The target is a DUF4873 domain-containing protein from Actinomycetes.

Target sequence: MSDDDEGYRGPAELVVDGETLAVEVLLDARHEPFDGRMHWSGRVLAHPRLTELLGTGGGRAEVRTPGHSAVGALSEPDPWDRFRITGTGPPPFPLDDPPPPASD

Starting binder sequence: SVEELLRFLKDFRKELPPDEPIEVVPKEYSYGVSVSFRLKGIRYVIMIDTPFMYLFSKKRAGEKEPEDFLVPRNDEGLRKIRRRILRYLRENQ

Modelled complex:
């Protein structure tokens, strides 16, 4: 088992409130102990249009990277104006190899 | 909880330069908590927004984006945060 291979930092498209934004994301994915499913989470780096659209609120958004996409939930921004985003299931970025079961 | 982070900073403040006051600003979110402070031209934020990790971030004045580090939510992770802050203090000033 290796949790150290499940990260992504890079460009993405964020589809939110009917608009597609070019953003940068910082994401990771891992199996959670509670449900044994893949979870992914992280931040959408500060983007003035996203702040304008959402203020301090949240909503659903699709994250797209080449060959991958997933819908996540945006939550209020952190002290760096980066919205938190989380999701369950296959992440919106490539994994090098699927992680082994958590027992290793 | 935010108190976990405040306790860490209470202990950590004993190791900071005595002539550099810090104002610790806690904040709560629907998904977690954070503490923020500035020290020697660097803004630091430590967040708990997952059950297992701290998200430690810092940004120097003039930089466009913060740097982020994920560390385990345990004493080892807090020691890594402490070491990074002390290293940045030496390097920045």
């Amino acid at each position: 088992m290796s949790d150290d291979d499940e990260g992504y930092r890079g460009p993405a498209e964020l589809v939110v409130d009917g608009e597609t934004l070019a953003v940068e994301v910082l994401l990771d994915a891992r199996h959670e102990p509670f449900d044994g499913r893949m979870h992914w989470s992280g931040r959408v780096l500060a983007h003035p249009r996203l702040t304008e659209l959402l203020g301090t609120g949240g909503g659903r958004a699709e994250v797209r990277t080449p060959g991958h996409s997933a819908v996540g939930a945006l939550s209020e921004p952190d002290p760096w104006d980066r919205f938190r985003i989380t999701g369950t299931g296959p992440p919106p970025f490539p994994l090098d190899d699927p992680p082994p079961p958590a027992s290793d | 909880s935010v108190e976990e982070l405040l306790r860490f900073l209470k202990d950590f403040r004993k190791e900071l330069p005595p002539d550099e006051p810090i104002e610790v600003v806690p904040k709560e979110y629907s998904y977690g908590v954070s503490v923020s402070f500035r020290l020697k031209g660097i803004r630091y934020v430590i967040m708990i927004d997952t059950p297992f990790m701290y998200l430690f971030s810092k940004k120097r004045a003039g930089e466009k984006e913060p740097e982020d580090f994920l560390v385990p939510r345990n004493d080892e992770g807090l020691r890594k945060i402490r070491r990074r802050i002390l290293r940045y203090l030496r390097e920045n000033q």

All structures here are computer models of the binder with its target, and every binding outcome is predicted from them, not measured.

What does the mutation Y31S do to the starting binder, our first parent?

Prediction: Computed binding goes down sharply. The binder's loop residue Y31 lies against target S75, E76 and R84 and hydrogen-bonds to the E76 backbone. With serine, the model finds no reliable binding position, suggesting that the large ring helps anchor the loop.

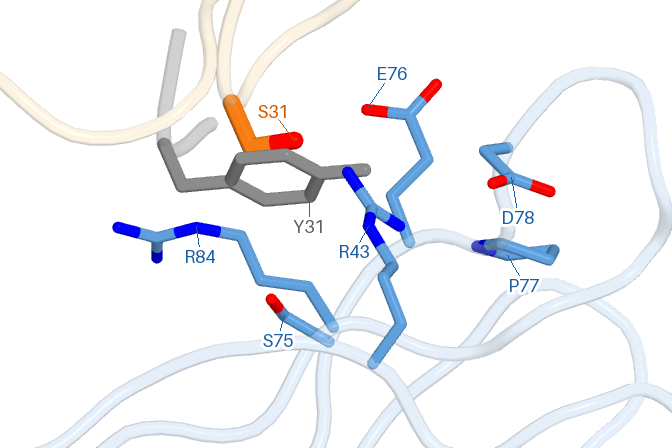
Y31S near target S75, E76 and R84, with the old side chain gray, the new one orange and target residues blue. In every panel, a dashed line is a polar contact in that particular model; the text counts only contacts that most of the models share.

How does the parent respond to Y31L with L70V?

Prediction: There is a steep drop in computed binding. Leucine replaces the aromatic ring at binder position 31, while valine shortens a fifth-strand residue that has no consistent target contact. The complex is too uncertain to show either mutation's part.

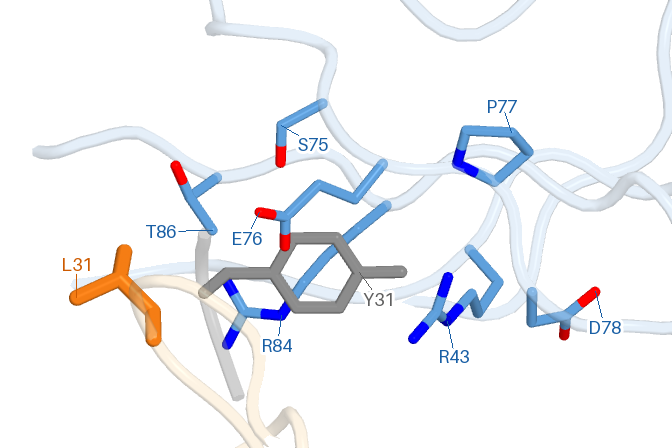
Y31L beside target S75, E76 and R84.

What happens with S30Y?

Prediction: Computed binding goes down. In the parent, binder loop residue S30 hydrogen-bonds to target E76, partly through its backbone. The variant has no dependable placement; perhaps tyrosine is too bulky here.

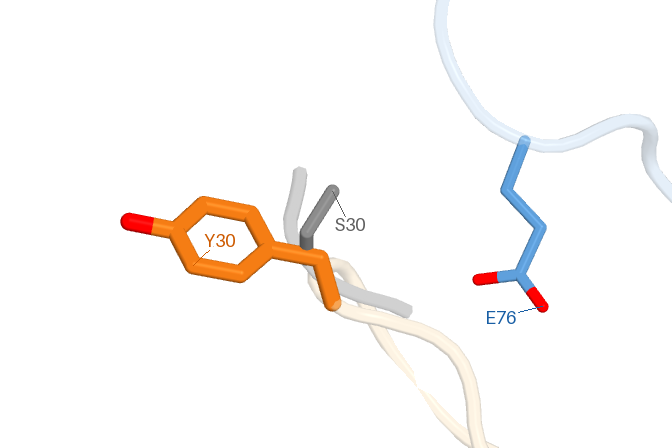
S30Y beside target E76.

What about Y31L alone?

Prediction: This variant lowers computed binding, and its placement is again uncertain. Since both serine and leucine fall short, the target surface around E76 and R84 seems to favor a broad, flat ring over a small or simply greasy side chain.

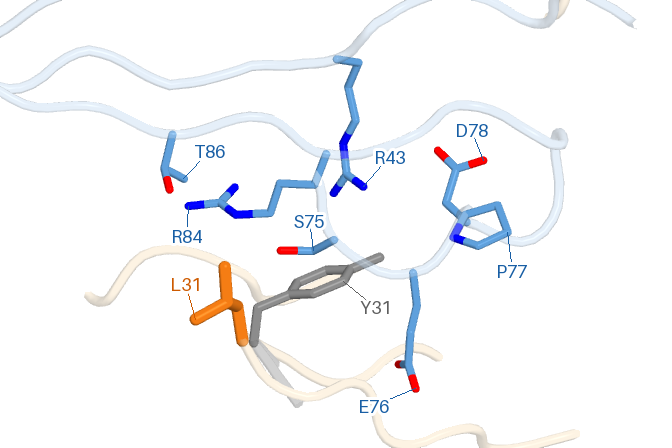
Y31L with target S75, E76 and R84.

What comes of pairing Y31W with D49H?

Prediction: Computed binding goes up, and this variant becomes the parent. Binder W31 keeps the hydrogen bond to the target's E76 backbone and spreads across target R43, E76, D78 and R84. Tryptophan's wide face generally suits arginine neighbors.

On the binder's third strand, D49 forms salt bridges with target R43 and R84. H49 trades these for a hydrogen bond to target D28 and contact with L26, keeping the backbone hydrogen bond to R84. Either mutation, or both, could supply the gain.

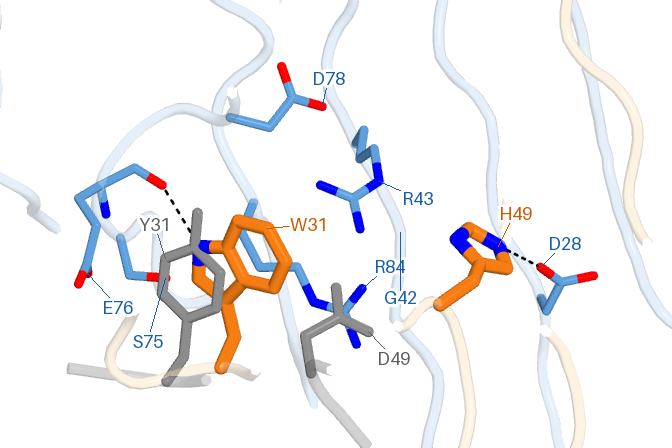
Y31W and D49H among target D28, R43, E76, D78 and R84.

How does M47F fare?

Prediction: Down goes computed binding. M47, on the binder's third strand, touches target R43 and D78, whereas phenylalanine meets D78, P79 and W80. Elsewhere, binder I48 loses its backbone hydrogen bond to target R43, and binder S34 and H49 lose packing. Fitting the ring may cost more than it returns in this parent.

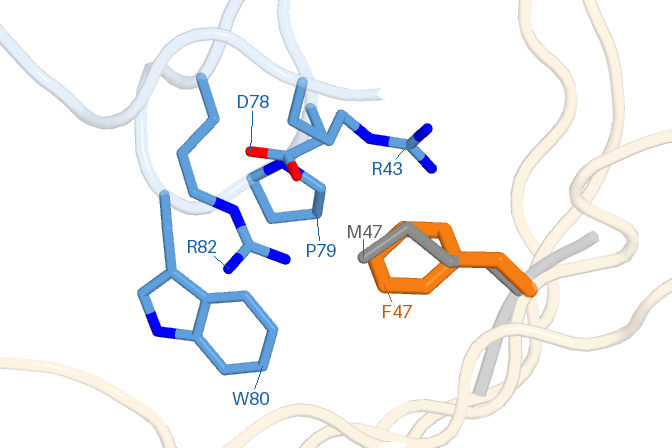
M47F near target R43, D78, P79 and W80.

What follows from S34L with R43I?

Prediction: Computed binding falls a long way. In the parent, binder S34 on the second strand touches target P79. The binder's own R43, on the third, hydrogen-bonds to the P79 backbone and rests against target W80. Isoleucine's side chain cannot make that bond, but with no reliable model of the complex, the cause stays open.

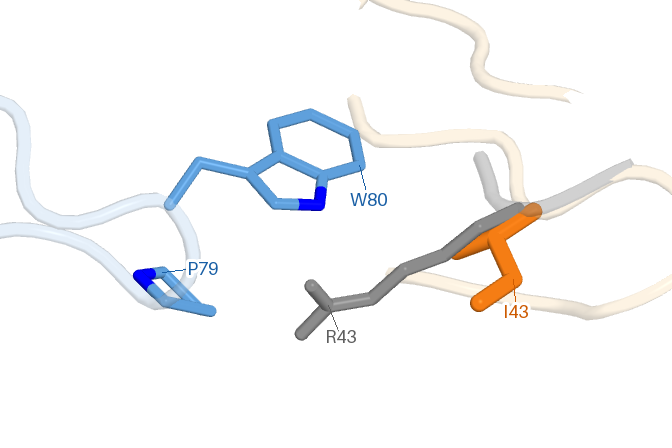
Binder mutation R43I beside target P79 and W80.

What is the effect of W31Y plus P66R?

Prediction: The pair sends computed binding far down, leaving the binder's placement unresolved. Its position 31 returns to a smaller ring, and a flexible, charged arginine replaces the loop proline lying against target W80. Either change could contribute.

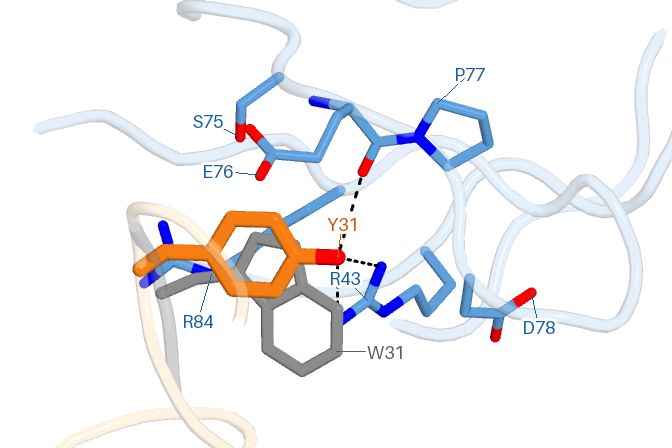
W31Y near target R43, E76, D78 and R84.

And F52W with E65Y?

Prediction: Computed binding decreases. Both are binder loop positions. W52 leans on target R30 just as F52 does, while Y65 gives up the glutamate's faint contact with target L45 and R82. Binder H49 and L55 also leave target L26, so the larger rings may unsettle the fit.

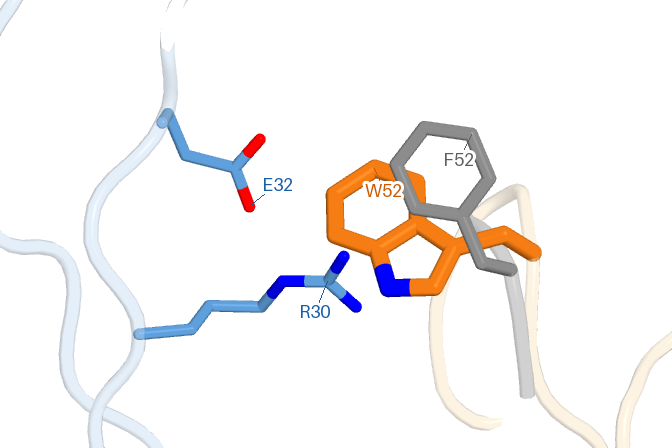
F52W near target R30 and E32, with the old binder overlaid on the new pose.

Where do I48V and H49N take the parent?

Prediction: They bring computed binding down. Binder I48 makes a backbone hydrogen bond to target R43 that V48 lacks. Next door, N49 only grazes target R43 and R84, losing histidine's hydrogen bonds to D28 and R84. The third strand appears to loosen, though neither mutation is tested alone.

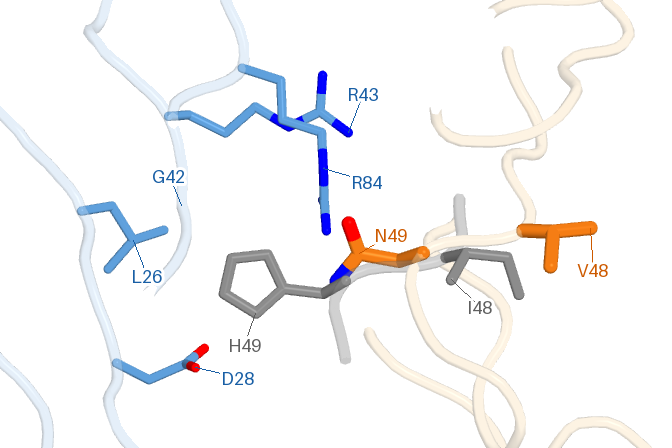
H49N and I48V near target L26, D28, R43 and R84.

What does L70F do?

Prediction: Computed binding goes up sharply, making this variant the parent. On the binder's fifth strand, leucine has no lasting hold on the target, but phenylalanine reaches target L26 and D28. Binder H49 leaves L26 and gains hydrogen bonds to target S41 and R43. The ring probably covers unused surface and helps its neighbors settle.

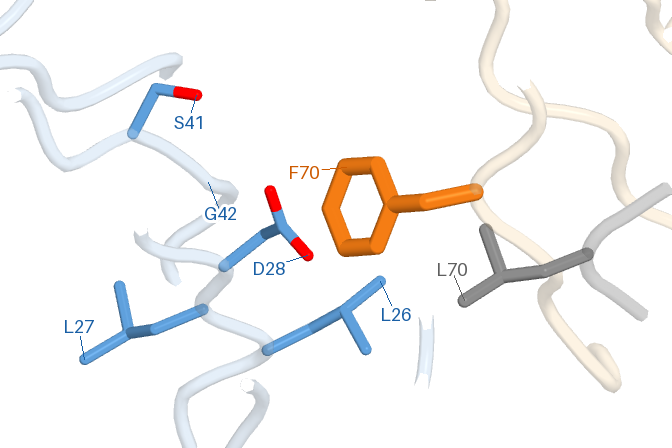
L70F near target L26, D28, S41 and G42.

How does D68I compare?

Prediction: Computed binding plunges. D68, also on the binder's fifth strand, forms salt bridges with target R9 and R82 while touching L26. Isoleucine still contacts L26 and R82 but cannot pair with a charge, which likely explains the loss. Binder contacts with target P79 and W80 also slip.

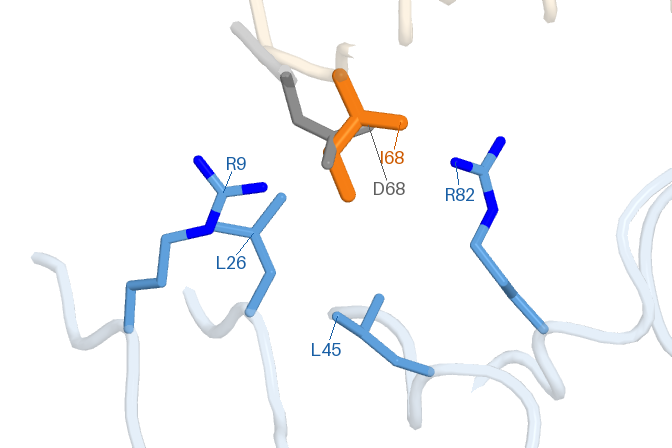
D68I among target R9, L26 and R82.

What results from F52Y and K80I together?

Prediction: Computed binding goes down. Binder Y52 retains phenylalanine's contact with target E32 and adds F34. On the binder's second helix, I80 loses the lysine's marginal contact with target S2. These contacts do not explain the decline.

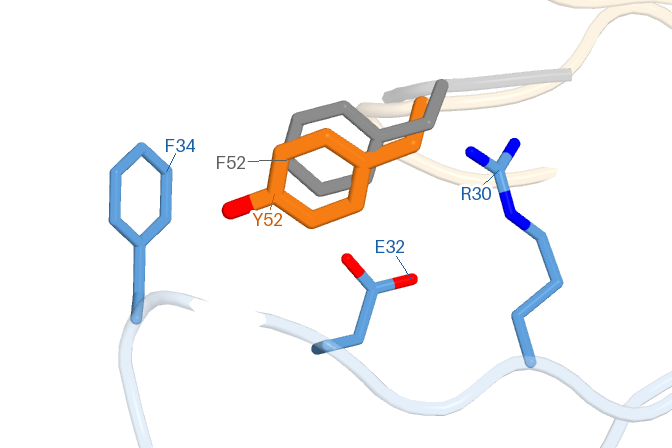
F52Y near target R30, E32 and F34.

What if F52L accompanies D68A?

Prediction: The variant shows a fall in computed binding. Binder L52 leaves target E32 and merely brushes R30. Binder A68 only skims target R9, L26 and R82, with no salt bridges. The missing charge fits the D68I result, although leucine may contribute too.

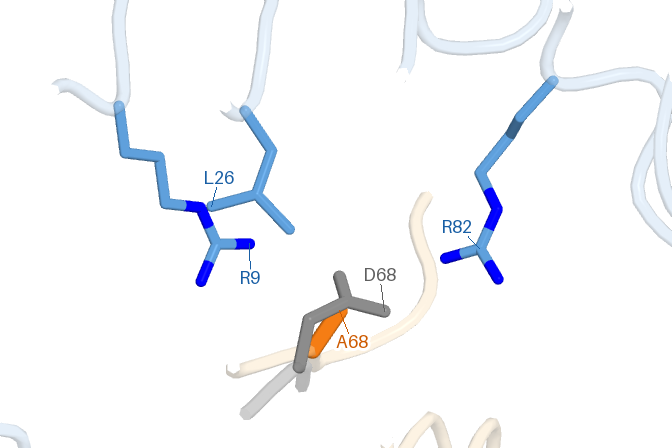
D68A near target R9, L26 and R82.

How does S34A combined with D68I perform?

Prediction: Computed binding ends up far lower. Binder A34 loses serine's contact with target P79. Binder I68 nestles against target L26, R43 and R82, again without salt bridges. D68I alone causes a large drop, so alanine's share is unclear.

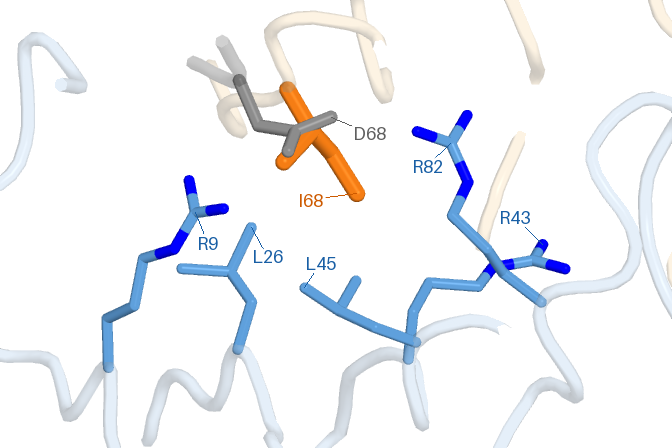
D68I with target R9, L26, R43 and R82.

What do S36W and K59W bring?

Prediction: A large decrease in computed binding follows. On the binder's second strand, S36 only just reaches target P79, while W36 covers P79 and W80. On the fourth, W59 meets target W80 as lysine does. However, binder Y29, W31 and S34 lose contacts along target S75 to P79, suggesting that the added bulk displaces them.

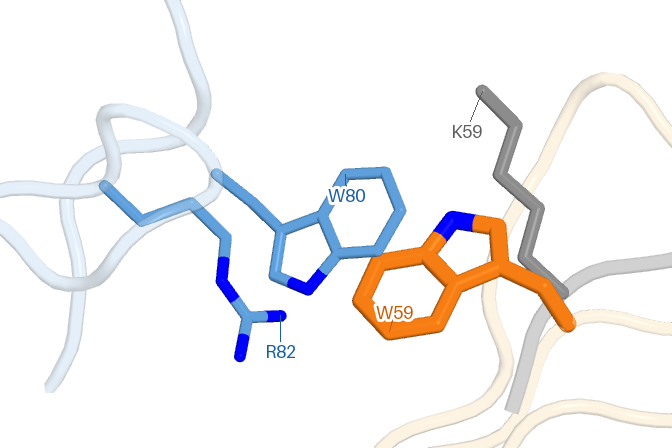
K59W beside target W80 and R82.

What difference does S30D make?

Prediction: Computed binding holds about level, and the parent stays. Binder D30 keeps the backbone hydrogen bond to target E76 and adds some packing, but places a negative charge near that glutamate. These effects may cancel.

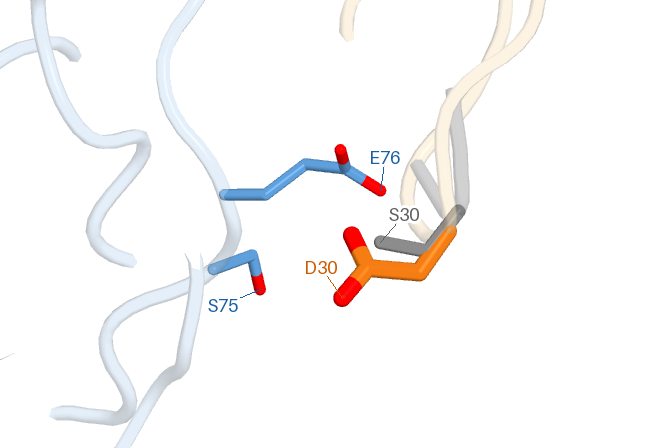
S30D near target S75 and E76.

How does this parent take M47F with P72S?

Prediction: Computed binding goes up, and both mutations are kept. Binder M47 touches target D78, while F47 also reaches P79 and W80. On the binder's fifth strand, S72 lightly meets target R30, which proline does not, and F70 gains contact with target G42. M47F alone lowered computed binding earlier, so the reversal may depend on P72S, on F70 now being present, or on both.

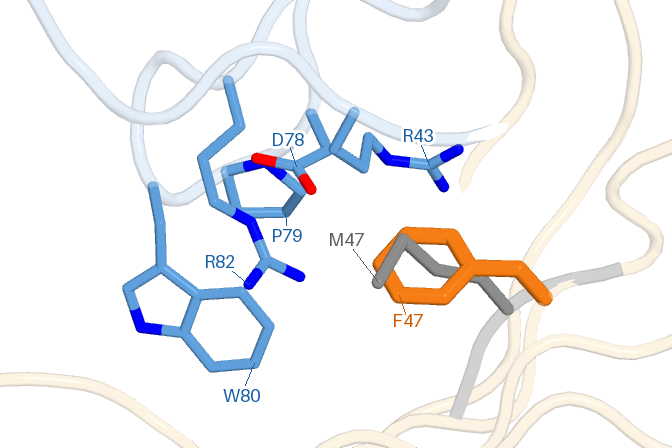
M47F among target D78, P79 and W80.

The best design overall carries Y31W, M47F, D49H, L70F and P72S. Its modeled interface is confident, and its computed binding is far above that of the starting binder.

Final binder sequence: SVEELLRFLKDFRKELPPDEPIEVVPKEYSWGVSVSFRLKGIRYVIFIHTPFMYLFSKKRAGEKEPEDFFVSRNDEGLRKIRRRILRYLRENQ

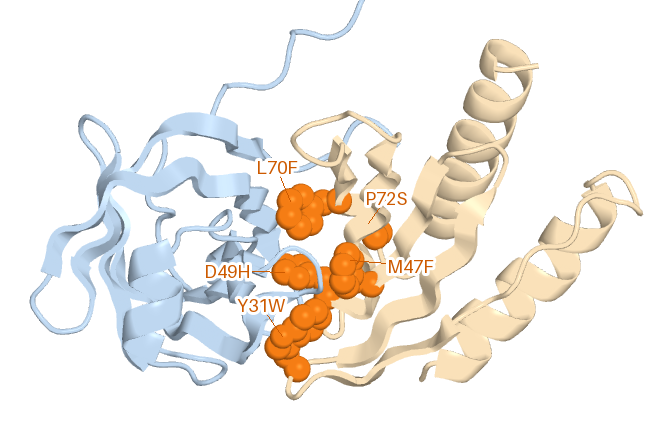
The final complex, with the target pale blue, the binder pale orange and side chains that differ from the start as orange spheres.

For this target, the predictions favor a large aromatic at binder position 31, against target R43, E76 and R84, and phenylalanine at 70, over target L26 to D28. They favor aspartate at 68 to pair with target R82, and a small residue at 30 whose backbone bonds to target E76. Histidine at 49, introduced together with W31, supplies hydrogen bonds to target S41 and R43. Binder V45, F47, S57, K59 and P66 surround target W80, though F47 is favored only in the design that also has F70 and S72.

The predictions argue against serine or leucine at binder position 31, tyrosine at 30, uncharged replacements at 68, and tryptophans at 36 and 59 together. Phenylalanine remains the safer choice at 52, although its alternatives appear only alongside other mutations.